The target is the Type VII secretion system (Wss) protein ESAT-6 from Chloroflexota.

Target sequence: MATTDEKFRALLQDLQELSNYLHGRGDKTRALSQQFAANAQRDASNREFDLNQSRMLDYQHHIWHEIGNKVDQLIKLYEKNN

Starting antibody Fv, numbered sequentially along its heavy (H:) and light (L:) chains, with target residues left unprefixed below: VH: QVQLVQSGAEVKKPGSSVKVSCKASGGSISDHPVSWVRQAPGQGLEWMGWILGDLDYTNYAQKFQGRVIITADESSNTAYMELNSLKSEDTAVYYCAKSSDSLLSLDPFLWELIFDIWGQGTMVTVSS VL: DIVLTQTPLSLPVSLGDQASISCRSSQSLLDSDGNTYLHWYLQKPGQSPKLLIYKVSNRFSGVPDRFSGSGSGTDFTLKISRVEAEDLGVYFCSQTYLISSLTFGAGTKLELK

Predicted complex (target, then binder):
Amino acid sequence: MATTDEKFRALLQDLQELSNYLHGRGDKTRALSQQFAANAQRDASNREFDLNQSRMLDYQHHIWHEIGNKVDQLIKLYEKNN
Amino acid sequence: QVQLVQSGAEVKKPGSSVKVSCKASGGSISDHPVSWVRQAPGQGLEWMGWILGDLDYTNYAQKFQGRVIITADESSNTAYMELNSLKSEDTAVYYCAKSSDSLLSLDPFLWELIFDIWGQGTMVTVSS
Amino acid sequence: DIVLTQTPLSLPVSLGDQASISCRSSQSLLDSDGNTYLHWYLQKPGQSPKLLIYKVSNRFSGVPDRFSGSGSGTDFTLKISRVEAEDLGVYFCSQTYLISSLTFGAGTKLELK
Repeated sequence: MATTDEKFRALLQDLQELSNYLHGRGDKTRALSQQFAANAQRDASNREFDLNQSRMLDYQHHIWHEIGNKVDQLIKLYEKNN
Repeated sequence: QVQLVQSGAEVKKPGSSVKVSCKASGGSISDHPVSWVRQAPGQGLEWMGWILGDLDYTNYAQKFQGRVIITADESSNTAYMELNSLKSEDTAVYYCAKSSDSLLSLDPFLWELIFDIWGQGTMVTVSS
Repeated sequence: DIVLTQTPLSLPVSLGDQASISCRSSQSLLDSDGNTYLHWYLQKPGQSPKLLIYKVSNRFSGVPDRFSGSGSGTDFTLKISRVEAEDLGVYFCSQTYLISSLTFGAGTKLELK
């Protein structure tokens, strides 16, 4: 059975993994947004669809990083106070 | 090595819906795009859409927009394609397909829609 | 959408012949990254398609040296230096230049005379 200190360290590791996941998803979303922006310049027949996808994904990637940033703030707070 | 195994053949009436499954083994269904491609008897290949399960993001061919729903379930490692309001013209073999890791670049955010892994195909027949 | 026009639609051959299949795109498939997103598949009777060549000229793992791809911009060619019985089937070109609108050529049937 893990000690209280071991459980706390495992929780901090889990939060770090969650942060990595959230920022990673943000980065993938941004990369996809950039791909649709590039497609809009290549094919006029799909330009409006591609631009709409690019803008939506750009907005979404910010949300993923904002959530990740809040997790990062919690990690720093608890590391600082232990 | 990733393998894709699809659900069995289906016979449907016009106006109904069909849902074809595509189960991955030896790798993830969700880490790279999974496409659905169909082939009517004696005809060529027609792309229907792809899903990137990690982002829960779908992209549909304009022809199928509003009639097709592509989903992925990470817990069962299975992708699904549902086609609604079936017509006789929808009679075809439906394939799922994806890229293996051997085709992907070192850039984790670059993804390929080059298909070296294909399911075995699912015949869907729409007749009255 | 990008239209891929394959010629010929049927290509009768004898075993040992050289074969050449053309694919023409309605617009350039060359990206600013220097890659050209044109690929070739073979579908044998009763089977799923199999990848032969990706990005114009790269042979997929396990594809024999007798297959080669070439071309640039809008005009592409698949060549088979010595046709074998296992090469018979339908060849499709495909483009992934537009990730929202993937398309295939109509196919070229390689068959015995």

Every structure and effect described here comes from computer prediction, not from measurement.

What happens with H:D54->H, H:Y57->K and H:F109->A together?

Prediction: The variant ranks worse and cannot be placed reliably on the target. In the parent, H:D54 forms a salt bridge with K28, H:Y57 lies against L32, F36, M56 and L57, and H:F109 touches D27 and K28. Losing the acid and both rings probably costs charge pairing and hydrophobic contact.

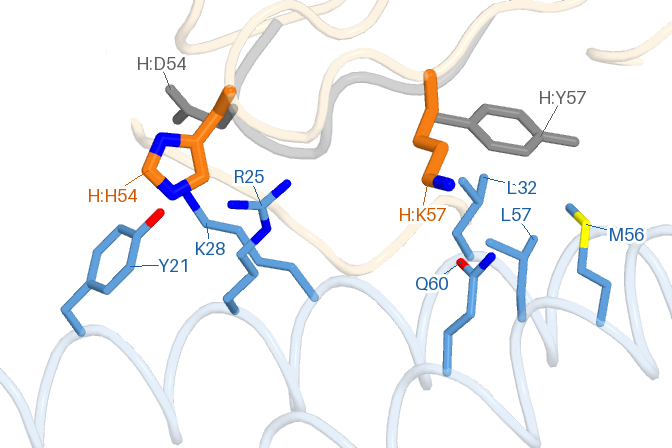
H:Y57->K and H:D54->H overlaid on the parent's pose near R25, K28, L32 and L57, with old side chains gray, new ones orange and target residues blue. The close-ups each come from a single predicted structure, whose polar contacts are dashed; the text follows the consensus of the predictions, so the two can differ.

How about H:Y57->D with L:I99->P?

Prediction: This pair also ranks worse, with no dependable pose. Aspartate is an unlikely match for the greasy patch under H:Y57, and proline may distort CDR-L3, where L:I99 meets Q35 and F36.

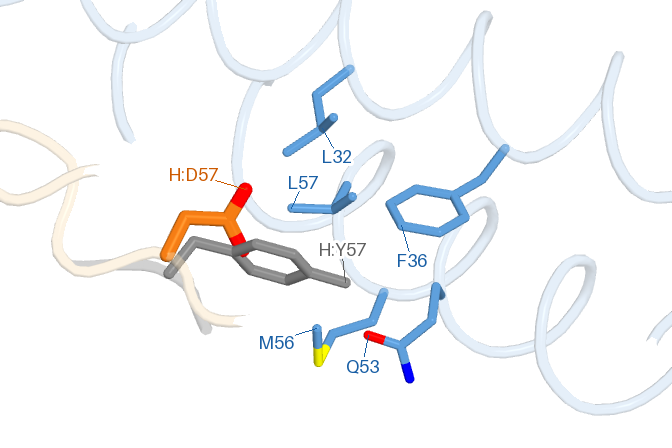
H:Y57->D overlaid on the parent's pose beside L32, F36, Q53 and L57.

What do H:F109->I, H:W111->Y and L:S100->T do?

Prediction: The variant ranks better and becomes the parent. In CDR-H3, H:I109 rests on A31 instead of D27 and K28. Where tryptophan touched only L32, H:Y111 also reaches A31 and Q35, hydrogen bonds to the K28 backbone and makes a backbone hydrogen bond with Q35. L:T100 trades F49 and a hydrogen bond to D50 for F36 and one to N39. Smaller CDR-H3 side chains may fit the helix more closely, but the credit is shared.

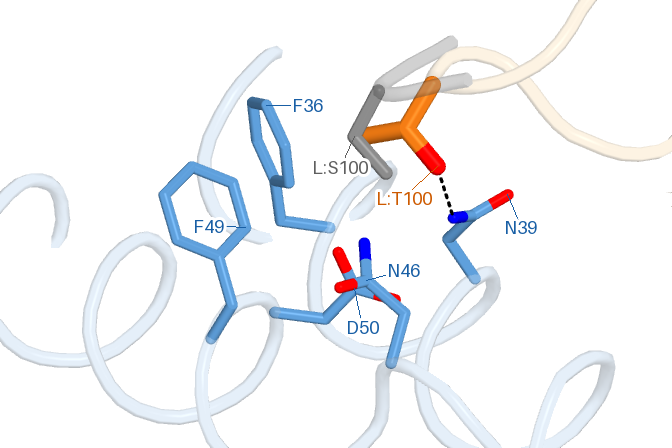
L:S100->T among F36, N39, F49 and D50.

What follows from H:D54->S, H:Y57->E and L:D31->E?

Prediction: The ranking is far worse, and the binding mode is uncertain. Serine cannot keep the salt bridge to K28, and glutamate brings charge to the hydrophobic site of H:Y57. L:E31 stays acidic, but its extra length might upset the parent's salt bridge with R42.

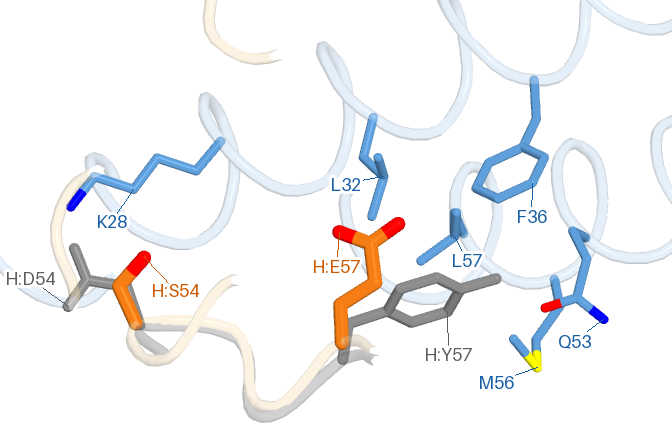
H:Y57->E and H:D54->S overlaid on the parent's pose near K28, L32, F36 and Q53.

How do H:Y57->F, H:I109->S and L:Y97->V fare?

Prediction: They rank far worse, without a trustworthy pose. Phenylalanine lacks the hydroxyl that likely bonds H:Y57 to Q53, serine offers A31 less hydrophobic surface, and valine removes the ring lying against R42. Any of these could matter.

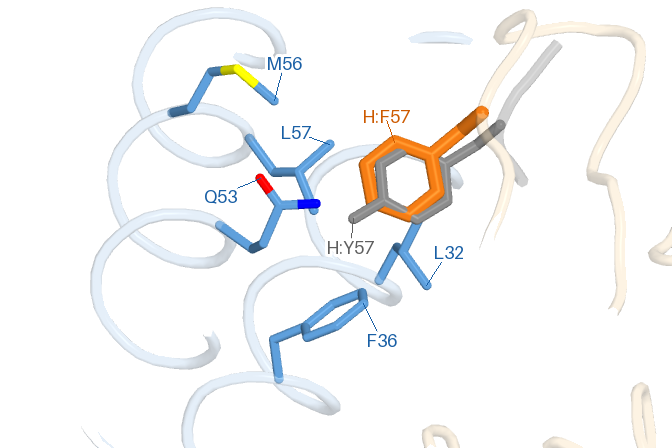
H:Y57->F beside L32, F36, Q53 and L57.

What about H:N59->Y alone?

Prediction: It ranks far better and is carried forward. The asparagine in CDR-H2 only grazed F36 and F49, while tyrosine settles against both. A large ring probably fills space that the short polar side chain left open beside these aromatics.

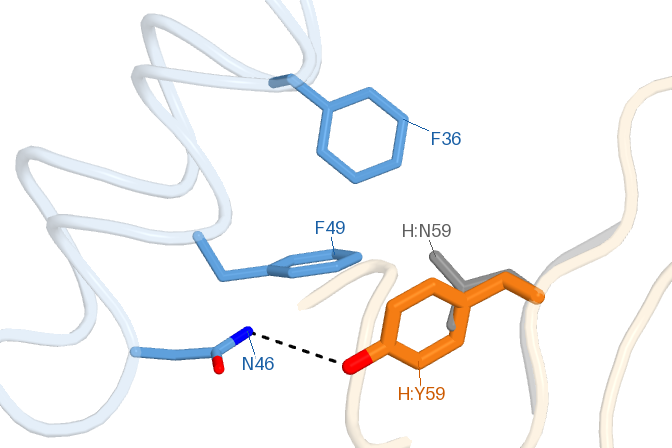
H:N59->Y with F36, N46 and F49.

What comes of H:D54->G, H:Y111->F and L:I99->D?

Prediction: This variant ranks far worse, and its placement is unreliable. Glycine gives up the charge pairing with K28, phenylalanine drops a hydroxyl near that same residue, and aspartate puts a charge where L:I99 lay along Q35, F36 and N39.

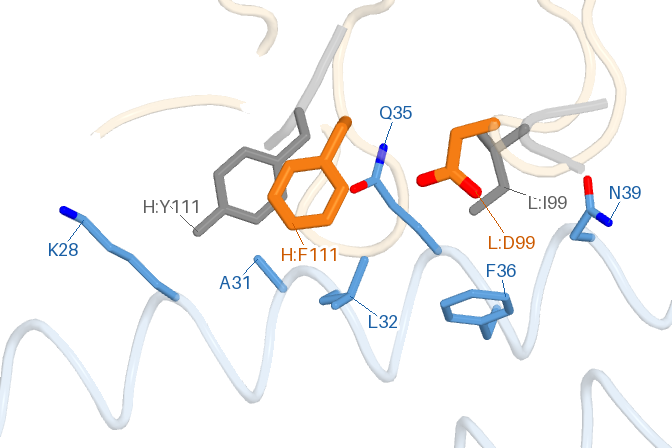
H:Y111->F and L:I99->D overlaid on the parent's pose near K28, L32, Q35 and F36.

Does L:Y37->W change anything?

Prediction: The ranking stays about the same, so the parent is kept. This CDR-L1 tyrosine only brushed R42, and tryptophan makes no lasting contact. Heavy-chain contacts are both gained and lost, with little net effect.

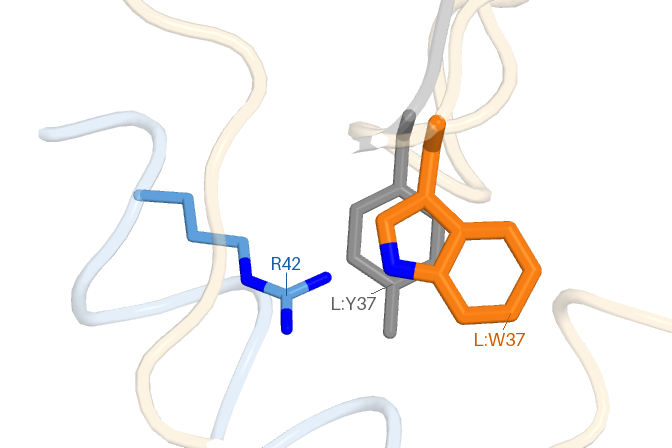
L:Y37->W near R42.

How does the design respond to H:Y57->R, H:L110->F and L:I99->W?

Prediction: It ranks far worse, with no pose to rely on. Arginine puts a charge at the patch around L32, F36 and L57. The larger rings may crowd the helix, where H:L110 skimmed A31 and Q35 and L:I99 already lay close.

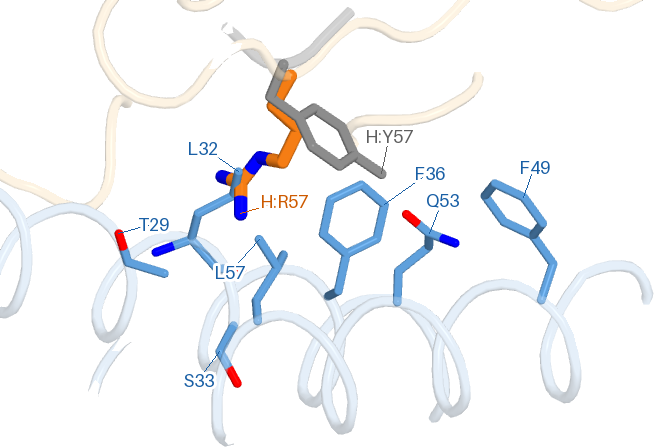
H:Y57->R overlaid on the parent's pose among L32, F36, Q53 and L57.

What is the effect of H:L110->K with L:T96->S?

Prediction: The pair ranks better and forms the new parent. The contacts do not readily explain why. Lysine swaps a faint touch on A31 and Q35 for a position near the like-charged R42, and neither residue at L:96 holds a steady contact. H:W50 gains contact with L32, so the benefit may be indirect.

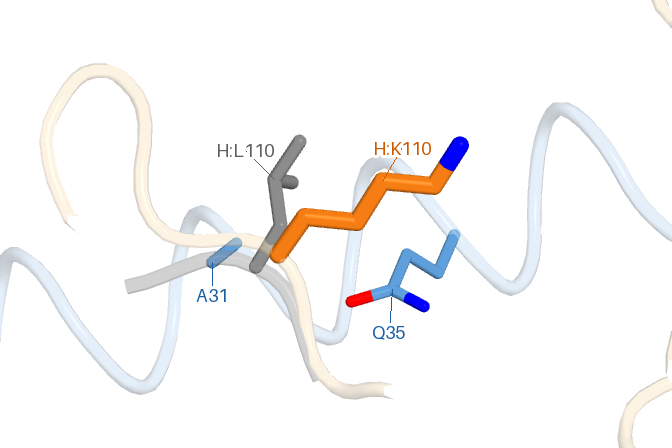
H:L110->K near A31 and Q35.

What if H:Y59->N, H:Y111->W and L:T100->E are combined?

Prediction: The result ranks far worse. H:Y59 covered F36 and F49 and hydrogen bonded to N46, whereas asparagine just skims F36. H:W111 keeps only L32, losing the tyrosine's hydrogen bonds. L:E100 still bonds to N39, but leaves F36 and sits near D50, where repulsion is likely.

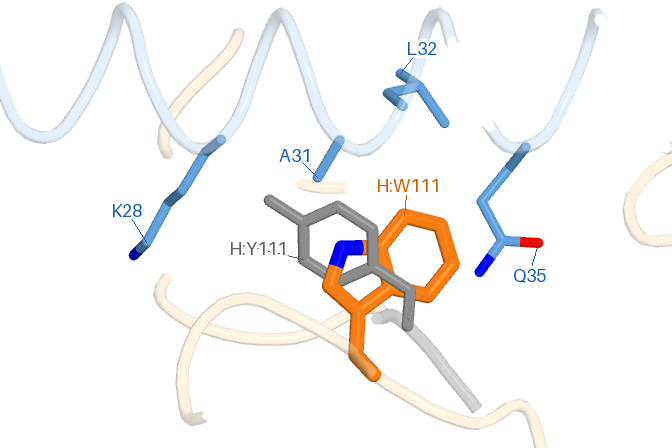
H:Y111->W beside K28, A31, L32 and Q35.

Does L:L30->V matter?

Prediction: It ranks about level with the parent and is not kept. Neither side chain makes lasting contact with the target from this CDR-L1 position.

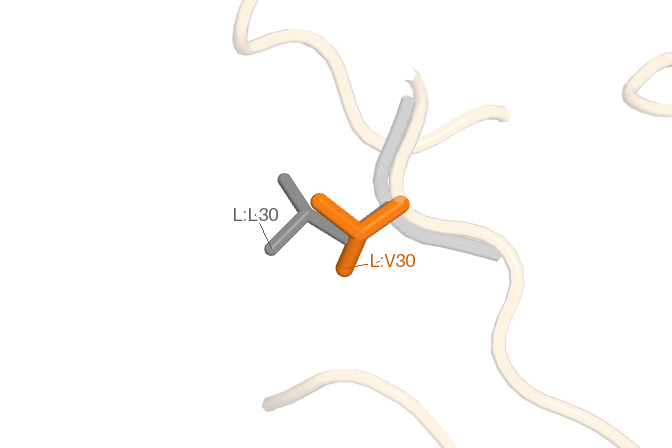
L:L30->V, with no target residue close enough to show.

And L:L30->V together with L:F60->A?

Prediction: Again the ranking is essentially unchanged, and the parent stays. L:60, in CDR-L2, has no steady target contact before or after. A new hydrogen bond from L:Q27 to the R42 backbone brings no evident benefit.

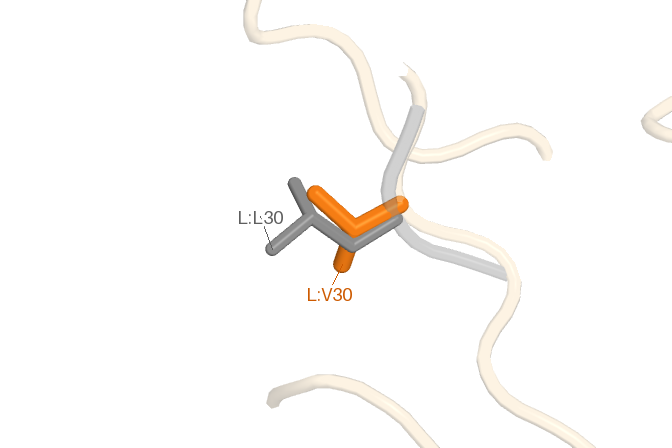
L:L30->V in the paired variant, with no target residue nearby.

What does H:L55->W do on its own?

Prediction: It ranks far worse. Tryptophan touches R25, K28, T29 and L32, just as leucine did, but its neighbours suffer. H:D54 loses its backbone hydrogen bond to R25 and its salt bridge with K28, and H:Y57 loses packing against Q53. The bulky ring seems to push CDR-H2 out of position.

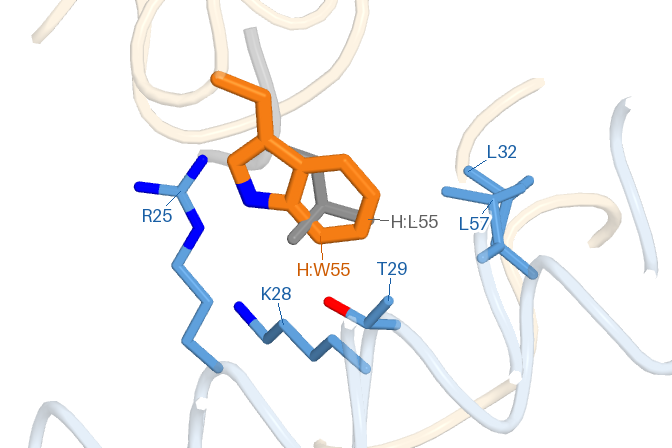
H:L55->W against R25, K28, T29 and L32.

Where do H:Y57->P and L:Y97->H leave the design?

Prediction: They rank far worse. Proline touches only M56, giving up L32, F36, Q53 and L57. H:D54 loses its links to R25 and K28, and new contacts from H:L52 suggest that the loop shifts. L:H97 keeps the tyrosine's contacts with R42, so proline is the likelier cause.

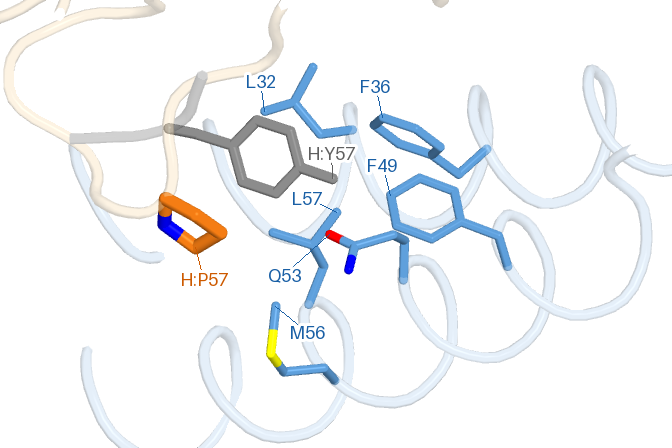
H:Y57->P among L32, F36, Q53, M56 and L57.

The best design carries H:N59->Y, H:F109->I, H:L110->K, H:W111->Y, L:T96->S and L:S100->T. It ranks far better than the start, and its interface is predicted with confidence.

Final sequence: VH: QVQLVQSGAEVKKPGSSVKVSCKASGGSISDHPVSWVRQAPGQGLEWMGWILGDLDYTYYAQKFQGRVIITADESSNTAYMELNSLKSEDTAVYYCAKSSDSLLSLDPIKYELIFDIWGQGTMVTVSS VL: DIVLTQTPLSLPVSLGDQASISCRSSQSLLDSDGNTYLHWYLQKPGQSPKLLIYKVSNRFSGVPDRFSGSGSGTDFTLKISRVEAEDLGVYFCSQSYLITSLTFGAGTKLELK

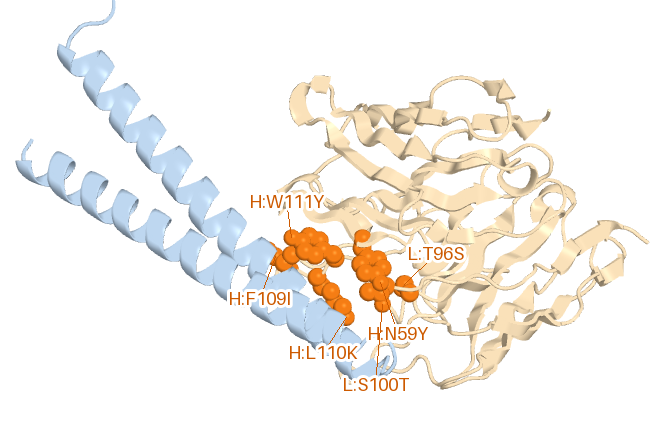
The final complex, with the target pale blue, the binder pale orange and side chains changed from the start as orange spheres.

For this target, the predictions favor aromatic cover over the helical patch of L32, F36, F49 and L57, supplied by H:W50, H:Y57 and H:Y59. The tyrosines also hydrogen bond to Q53 and N46. Tyrosine at H:59 is the clearest individual gain. Every variant replacing H:Y57 ranks worse, though each carries other edits too.

Along the helix from R25 to N39, they favor moderately sized hydrophobic side chains at H:L55, H:I109 and L:I99, with H:Y111 and L:T100 combining packing with hydrogen bonds. The target's positive charges are met by aspartates, H:D54 for K28 and L:D31 for R42, and the ring of L:Y97 also lies against R42.

The predictions argue against extra bulk at H:55 and, less directly, against charge or proline at H:57 and L:99, losing the acid at H:54, or placing an acid near D50. The edits tried at L:30, L:37 and L:60 make little difference.